Editing a minibinder against a nucleotidyltransferase domain-containing protein

The target is a nucleotidyltransferase domain-containing protein from Actinomycetota.

Target sequence: MEMNSKQVRAALREAGVGVAYLFGSRARADARPDSDVDIGLLLDEPLGLMGELRLATRISEALQVADVDVVDLSRAPLGLRGRVVQEGRLLLDDDPNRRVAFEVRTRMQYFDEHPTLQRLARAHIAHVAERGLNG

Starting binder sequence: MIRELRISPRYVLELSDPPDGLPIEAYPVFEGDRLTMIALMVPKSELDGARALAREVAEELGREIAETSVEETKRYAYLEVFFR

Modelled complex:
């Protein structure tokens, strides 16, 4: 299932979203076709209930899947944000400054509150830096 | 704190180990081949060094720094440096 399709990106852009992530079970290498689709958004202003429903419906139609959840990462708890930074896959990045700020702020807060997680985060950082060299 | 700076569209700064083992991270942001911003996460004690690094990058590239911002947490500083 192609999560990076033009249709998914178009739906995100039409909703005014500049940065979005796939996270949850679908972001892992062992994802199944029947897994829920979890999409995290960076938003200046909330979409509101109707905005979220419209976007989830558009993505559900584009992917032909029943269960699409969208999550506002700009207002999410640290635990969820940390999971997205650690496990998520970038779907849309029309605003790299905002993406970097979100990821770095999340990492700083996580390291401050969870010193033991620094070892896991270092492994993730090395992977991200390698992608940067090849991108 | 920085032993080598490589400047390219895909540049990743090579950073020295910090004194207390806390991570130092740098994230350049490009528009095409043009560096537009560098984000630095450093221990608070290294903030002056991070600012010096940003000035060195600007001088090496012949660029001017348009603005900077700093956010601090309990143990870290996050420095954003934008170039003209």

Every structure here is modelled, and every effect on binding is judged from how a prediction model scores the interface rather than from a measurement.

What happens when the starting binder takes M41F and A77N? The mutant ranks far worse. The binder's M41, on strand 4, rests against the target's V104, M108 and F111, while its A77, on strand 6, only grazes M108. After the edits, the model cannot place the binder reliably. A rigid ring may fit poorly where flexible methionine sat, though either edit could be responsible.

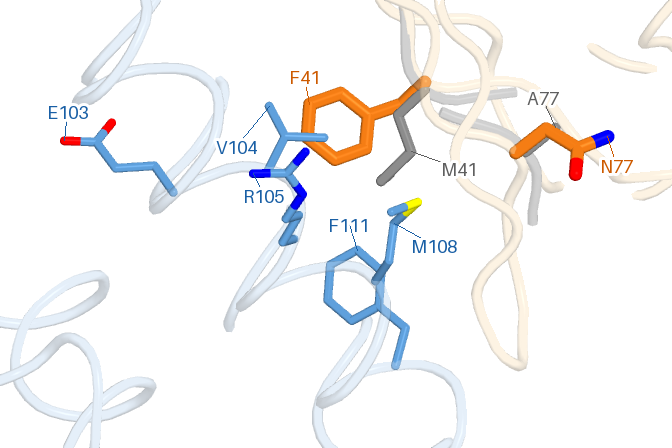
M41F and A77N, overlaid on the earlier pose near target V104, M108 and F111, with old side chains gray, new ones orange and target residues blue. These views use one predicted model apiece and draw its polar contacts as dashes; the text goes by what most predictions agree on, which may be fewer bonds.

How does T73M fare on its own? It is predicted to bind worse, so the start remains the running best. The binder's loop residue T73 touches target M108 and hydrogen bonds to target D112. Methionine is longer and lacks the hydroxyl for that bond, which may be why no dependable pose emerges.

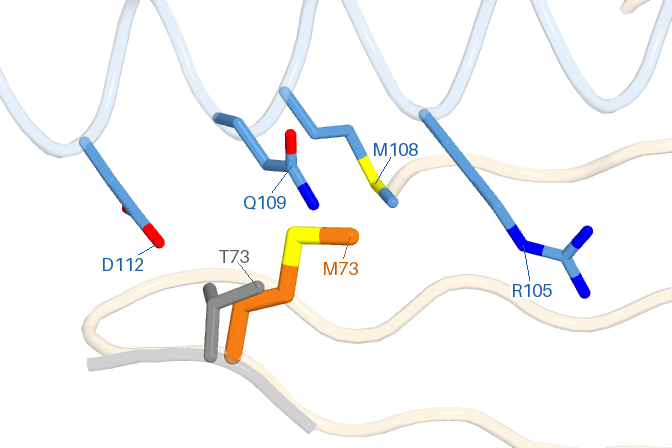
T73M beside target R105, M108, Q109 and D112.

What about T73S, together with E31D? This mutant ranks better and becomes the running best. Serine drops threonine's methyl group but keeps the contact with target M108 and the hydrogen bond to D112. Binder position 31, on strand 3, has no lasting contact before or after. A small hydroxyl side chain seems to suit position 73, but the unchanged contacts do not explain the gain.

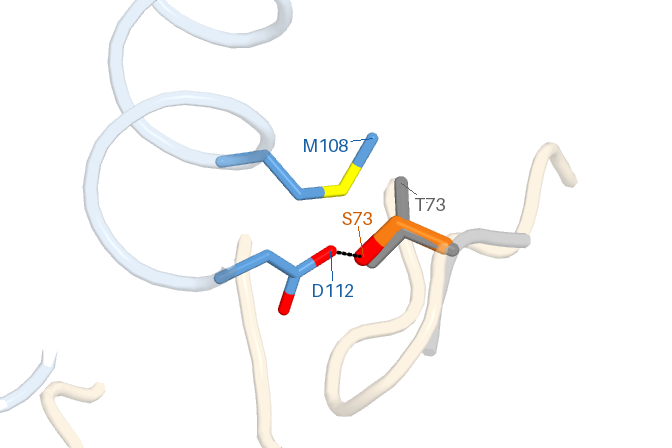
T73S beside target M108 and D112.

Do R10D and V42A make a difference? The pair is predicted to be beneficial, and both edits carry forward. Neither binder position, 10 in a loop or 42 on strand 4, holds a consistent target contact on either side of this change. The binder does move: its R75 gains a hydrogen bond to the backbone of target D112, while its P23 and Y27 leave target Q118 and V100, respectively. The benefit may be indirect, and cannot be assigned to either edit.

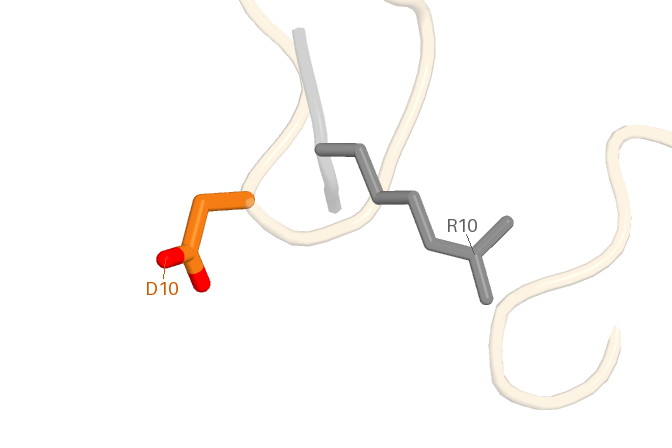
R10D, with the old binder overlaid on the new pose and no target residue near enough to draw.

What does Y78M do? It makes the design more likely to bind, by the model, and joins the running best. From strand 6, tyrosine lies against the target's A101, V104, R105 and M108. Methionine keeps all but R105, and as the pose adjusts, the binder's M37 reaches target V100. A slimmer, flexible side chain may let the sheet settle more comfortably on this largely nonpolar helix face.

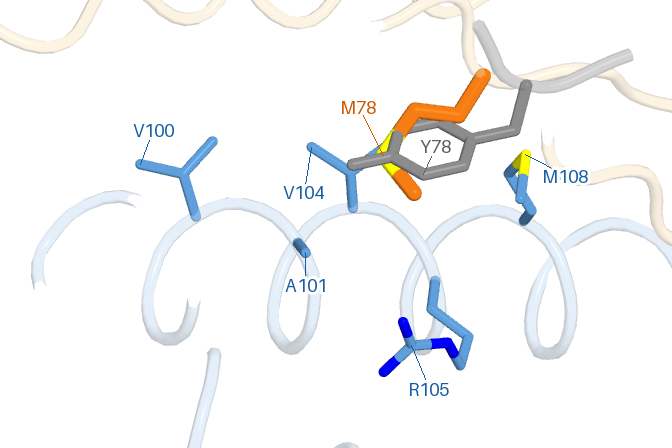
Y78M among target V100, A101, V104, R105 and M108.

Where do E25M and M78L leave the design? They leave it far inferior by the score. On strand 3, the binder's E25 forms a salt bridge with target R107; methionine touches target I125 instead, and the hydrogen bond from binder Y27 to R107 also disappears. Leucine at 78 trades target A101 for R105. New contacts elsewhere, including a salt bridge from binder D17 to target R122, do not compensate. Stripping R107 of these polar partners is a plausible cost.

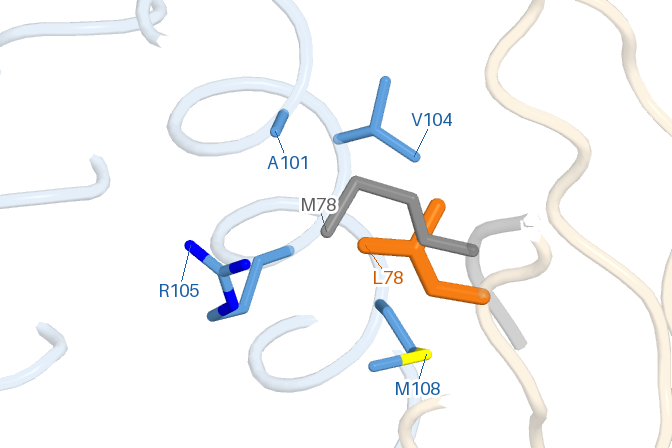
M78L beside target A101, V104, R105 and M108.

And if the same positions take E25F and M78R? Predicted binding is far worse. Phenylalanine gives up the salt bridge to target R107 and merely brushes F111. Arginine still lies on target V104 and M108, but brings its positive charge near the target's R105, where repulsion is likely. The binder shifts, and its S73 loses target M108.

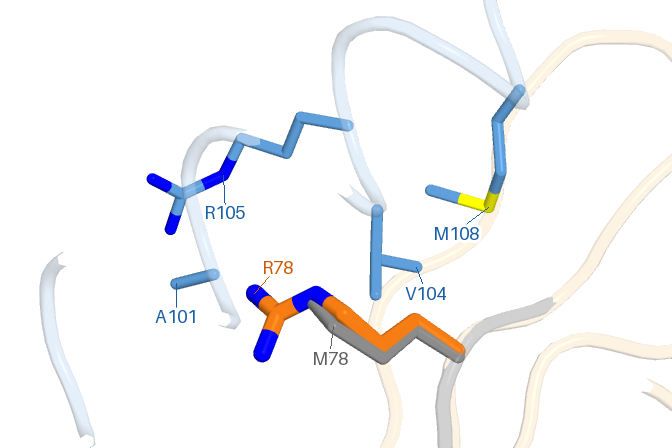
M78R near target A101, V104, R105 and M108, with the old binder overlaid on the new pose.

How do V29D and F82L compare with the running best? They rank far worse. The binder's V29, on strand 3, covers target P96 and V100. Aspartate keeps those contacts and adds a hydrogen bond to the backbone of target N97 and a salt bridge to R99. Binder position 82, on strand 6, only skims N97 either way. Pulling a charge out of water against a nonpolar patch may cost more than the new bonds return, although F82L could also disturb the binder itself.

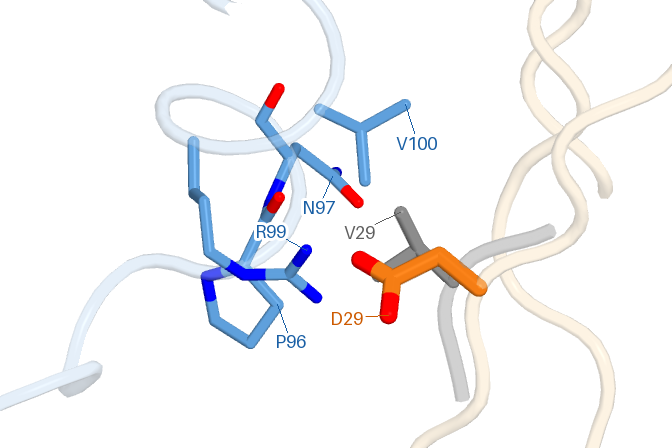
V29D near target P96, N97, R99 and V100, with the old binder overlaid on the new pose.

What follows from L22F with M78I? The mutant is less likely to bind, by the model. The binder's loop residue L22 leans on target R122, whereas phenylalanine makes only glancing contact with Q118 and R122 in a shifted pose. Isoleucine at 78, like leucine, exchanges target A101 for R105. Looser loop packing or a poorer fit of the branched side chain could account for the drop.

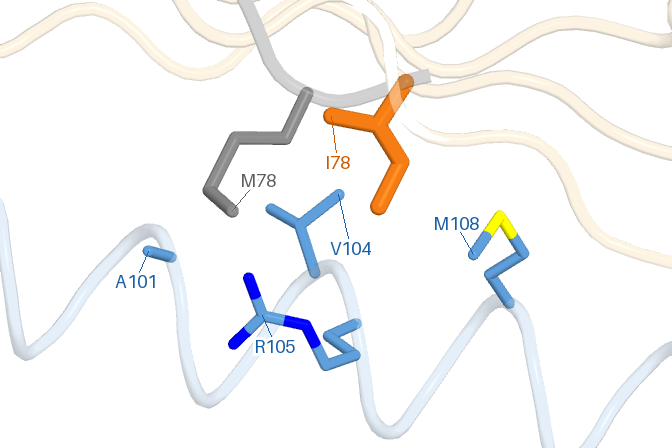
M78I beside target A101, V104, R105 and M108.

What is the effect of E80Y alone? It is predicted to be deleterious. The binder's E80, on strand 6, hardly reaches target N97 and A101. Tyrosine sits against A101 and hydrogen bonds to target R105, which binder M78 now touches too. These added contacts do not explain the loss, a reminder that a fuller interface need not rank better.

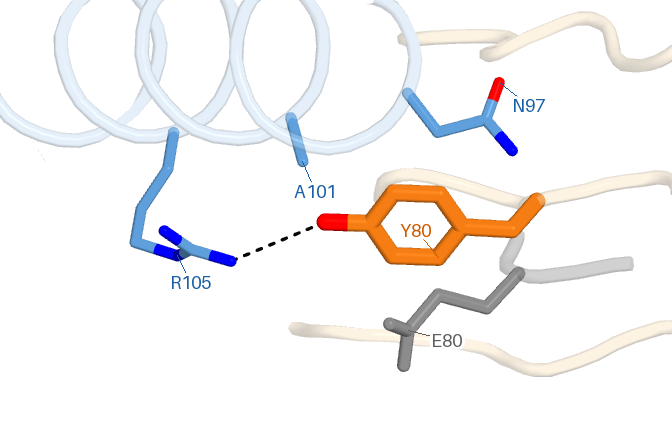
E80Y beside target N97, A101 and R105.

How does the model judge M37L with E71F? It ranks the mutant worse. Leucine at 37, on strand 4, retains target N97 but no longer reaches V100. On strand 5, the binder's E71 makes a salt bridge with target R105; phenylalanine contacts R105 and M108 but cannot pair with the charge. Either loss may outweigh the added nonpolar contact.

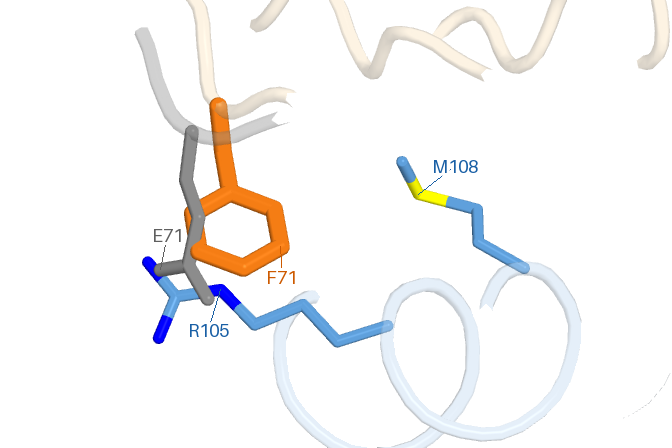
E71F beside target R105 and M108.

What if the edits are M41P and E71Q? The design is predicted to bind far worse, and its placement on the target becomes uncertain. In the running best, M41 nestles among target V104, R107, M108 and F111. Proline lacks that reach and tends to disrupt a strand's backbone hydrogen bonds, while neutral glutamine cannot keep the salt bridge to target R105. Both may contribute.

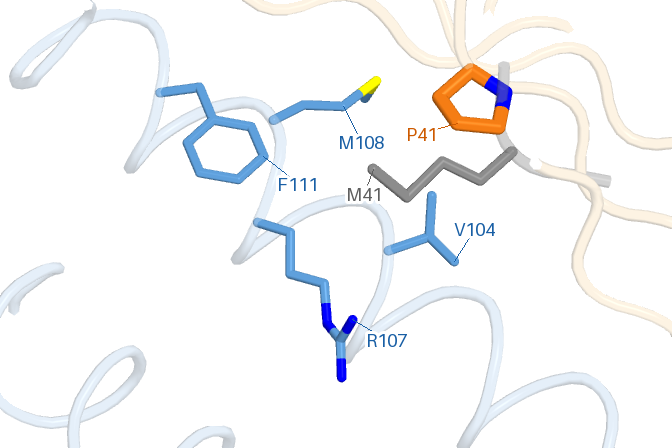
M41P among target V104, R107, M108 and F111.

How do M41W and M78F work out? By the score, this mutant is far inferior. Tryptophan touches the same target residues as M41, and phenylalanine adds target R105 to those of M78. Yet the binder moves: its L13 and E14 meet target R107, while its M37 loses target V100 and its S73 loses M108. The bulkier rings may push the sheet out of its favored position, consistent with methionine outranking tyrosine at 78.

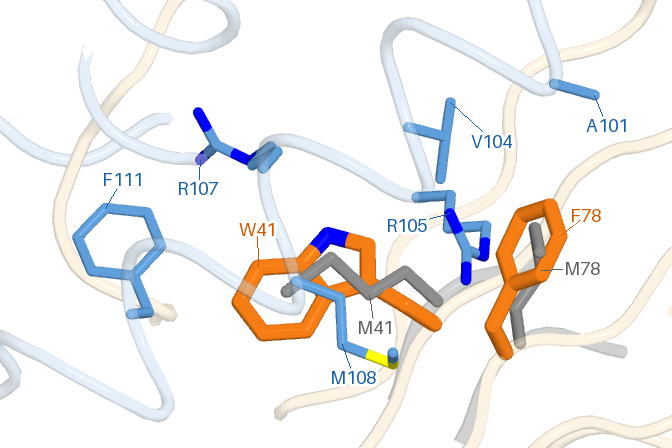
M41W and M78F near target V104, R105, M108 and F111, with the old binder overlaid on the new pose.

What comes of L22W and Y76N? Together they are predicted to be neutral, and the running best stands. Tryptophan only grazes target R122, where leucine sat closely. The binder's Y76, on strand 6, lies against target M108, F111 and D112; in a shifted pose, asparagine keeps M108 and hydrogen bonds to D112 and Q118. Those polar bonds may offset the lost packing.

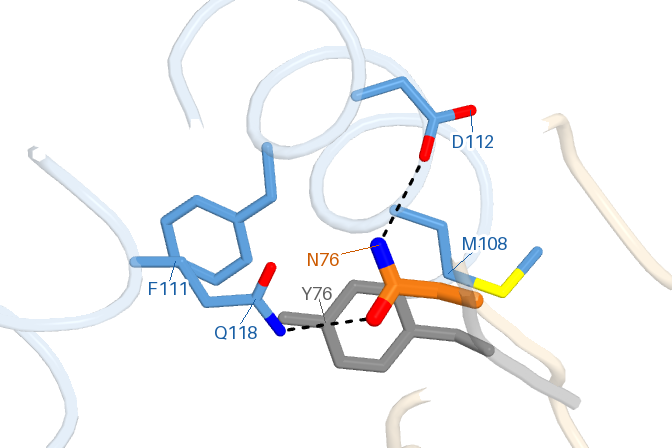
Y76N beside target M108, F111, D112 and Q118.

What about Y76A paired with E71I? This mutant ranks worse. Isoleucine touches target R105 without the salt bridge, and alanine keeps target M108 and F111 but loses D112. As the pose changes, binder E25 loses its salt bridge to target R107 and binder M41 parts from F111, so the cost may be spread across the interface.

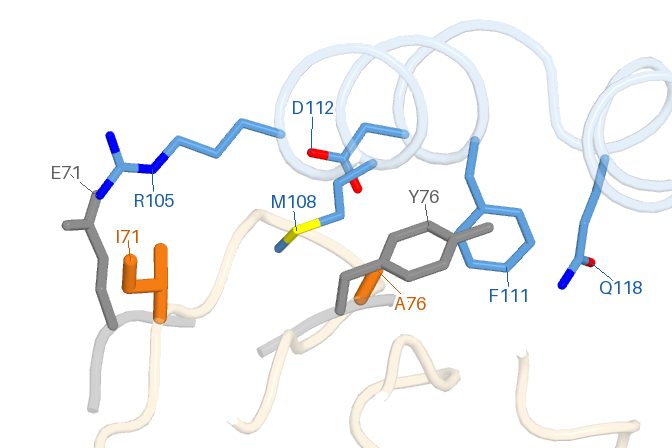
Y76A and E71I near target R105, M108, F111, D112 and Q118.

How does the binder respond to E25G and E71L? It is predicted to bind worse. Glycine has no side chain to pair with target R107, and binder Y27 also loses its hydrogen bond there as the pose moves. Leucine touches target R105 and M108 but forms no salt bridge. The result fits a preference for acidic partners opposite these arginines, although neither glutamate is ever edited alone.

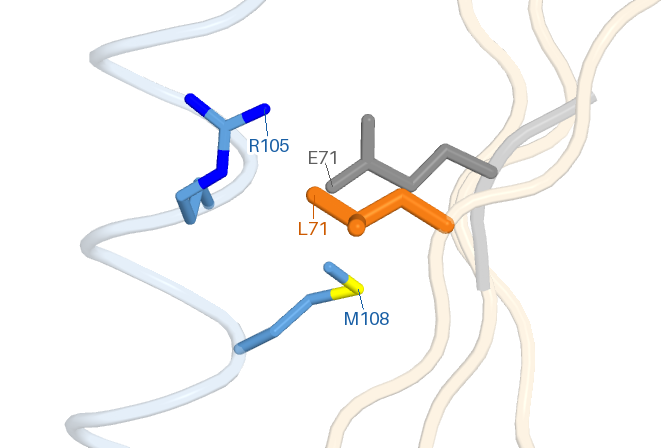
E71L beside target R105 and M108.

The overall best design carries R10D, E31D, V42A, T73S and Y78M. It ranks far better than the start, and its interface is modelled with confidence.

Final binder sequence: MIRELRISPDYVLELSDPPDGLPIEAYPVFDGDRLTMIALMAPKSELDGARALAREVAEELGREIAETSVEESKRYAMLEVFFR

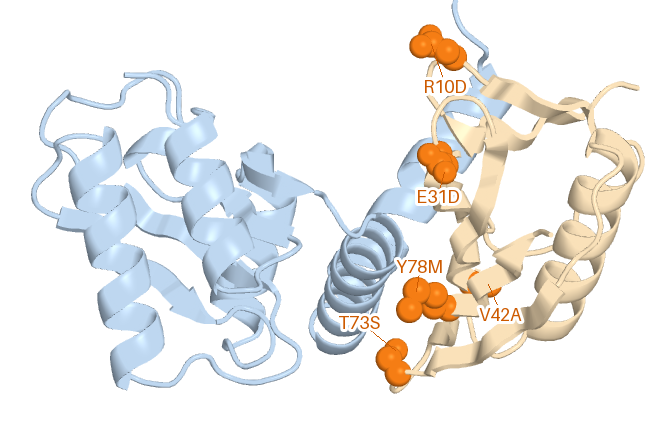
The final complex, with the target pale blue, the binder pale orange and side chains that differ from the start as orange spheres.

Against this target, the predictions favor a sheet that lays flexible nonpolar side chains along a helix. The binder's M41 and M78 together cover target A101, V104, M108 and F111, while its V29 and M37 extend the patch toward target P96, N97 and V100. Around this core they favor matched polar groups: binder E25 and Y27 facing target R107, binder E71 facing target R105, and a small hydroxyl side chain at binder position 73 bonding to target D112, joined by the backbone of binder K74 and R75. The binder's L22 and Y76 add packing, though tryptophan and asparagine there are tolerated as a pair.

The predictions disfavor methionine at binder position 73 and tyrosine at 78 or 80. Less certainly, because the evidence comes from paired edits, they also argue against aromatic residues or proline at 41, branching, a phenyl ring or positive charge at 78, an acid at 29, and giving up the glutamates at 25 and 71.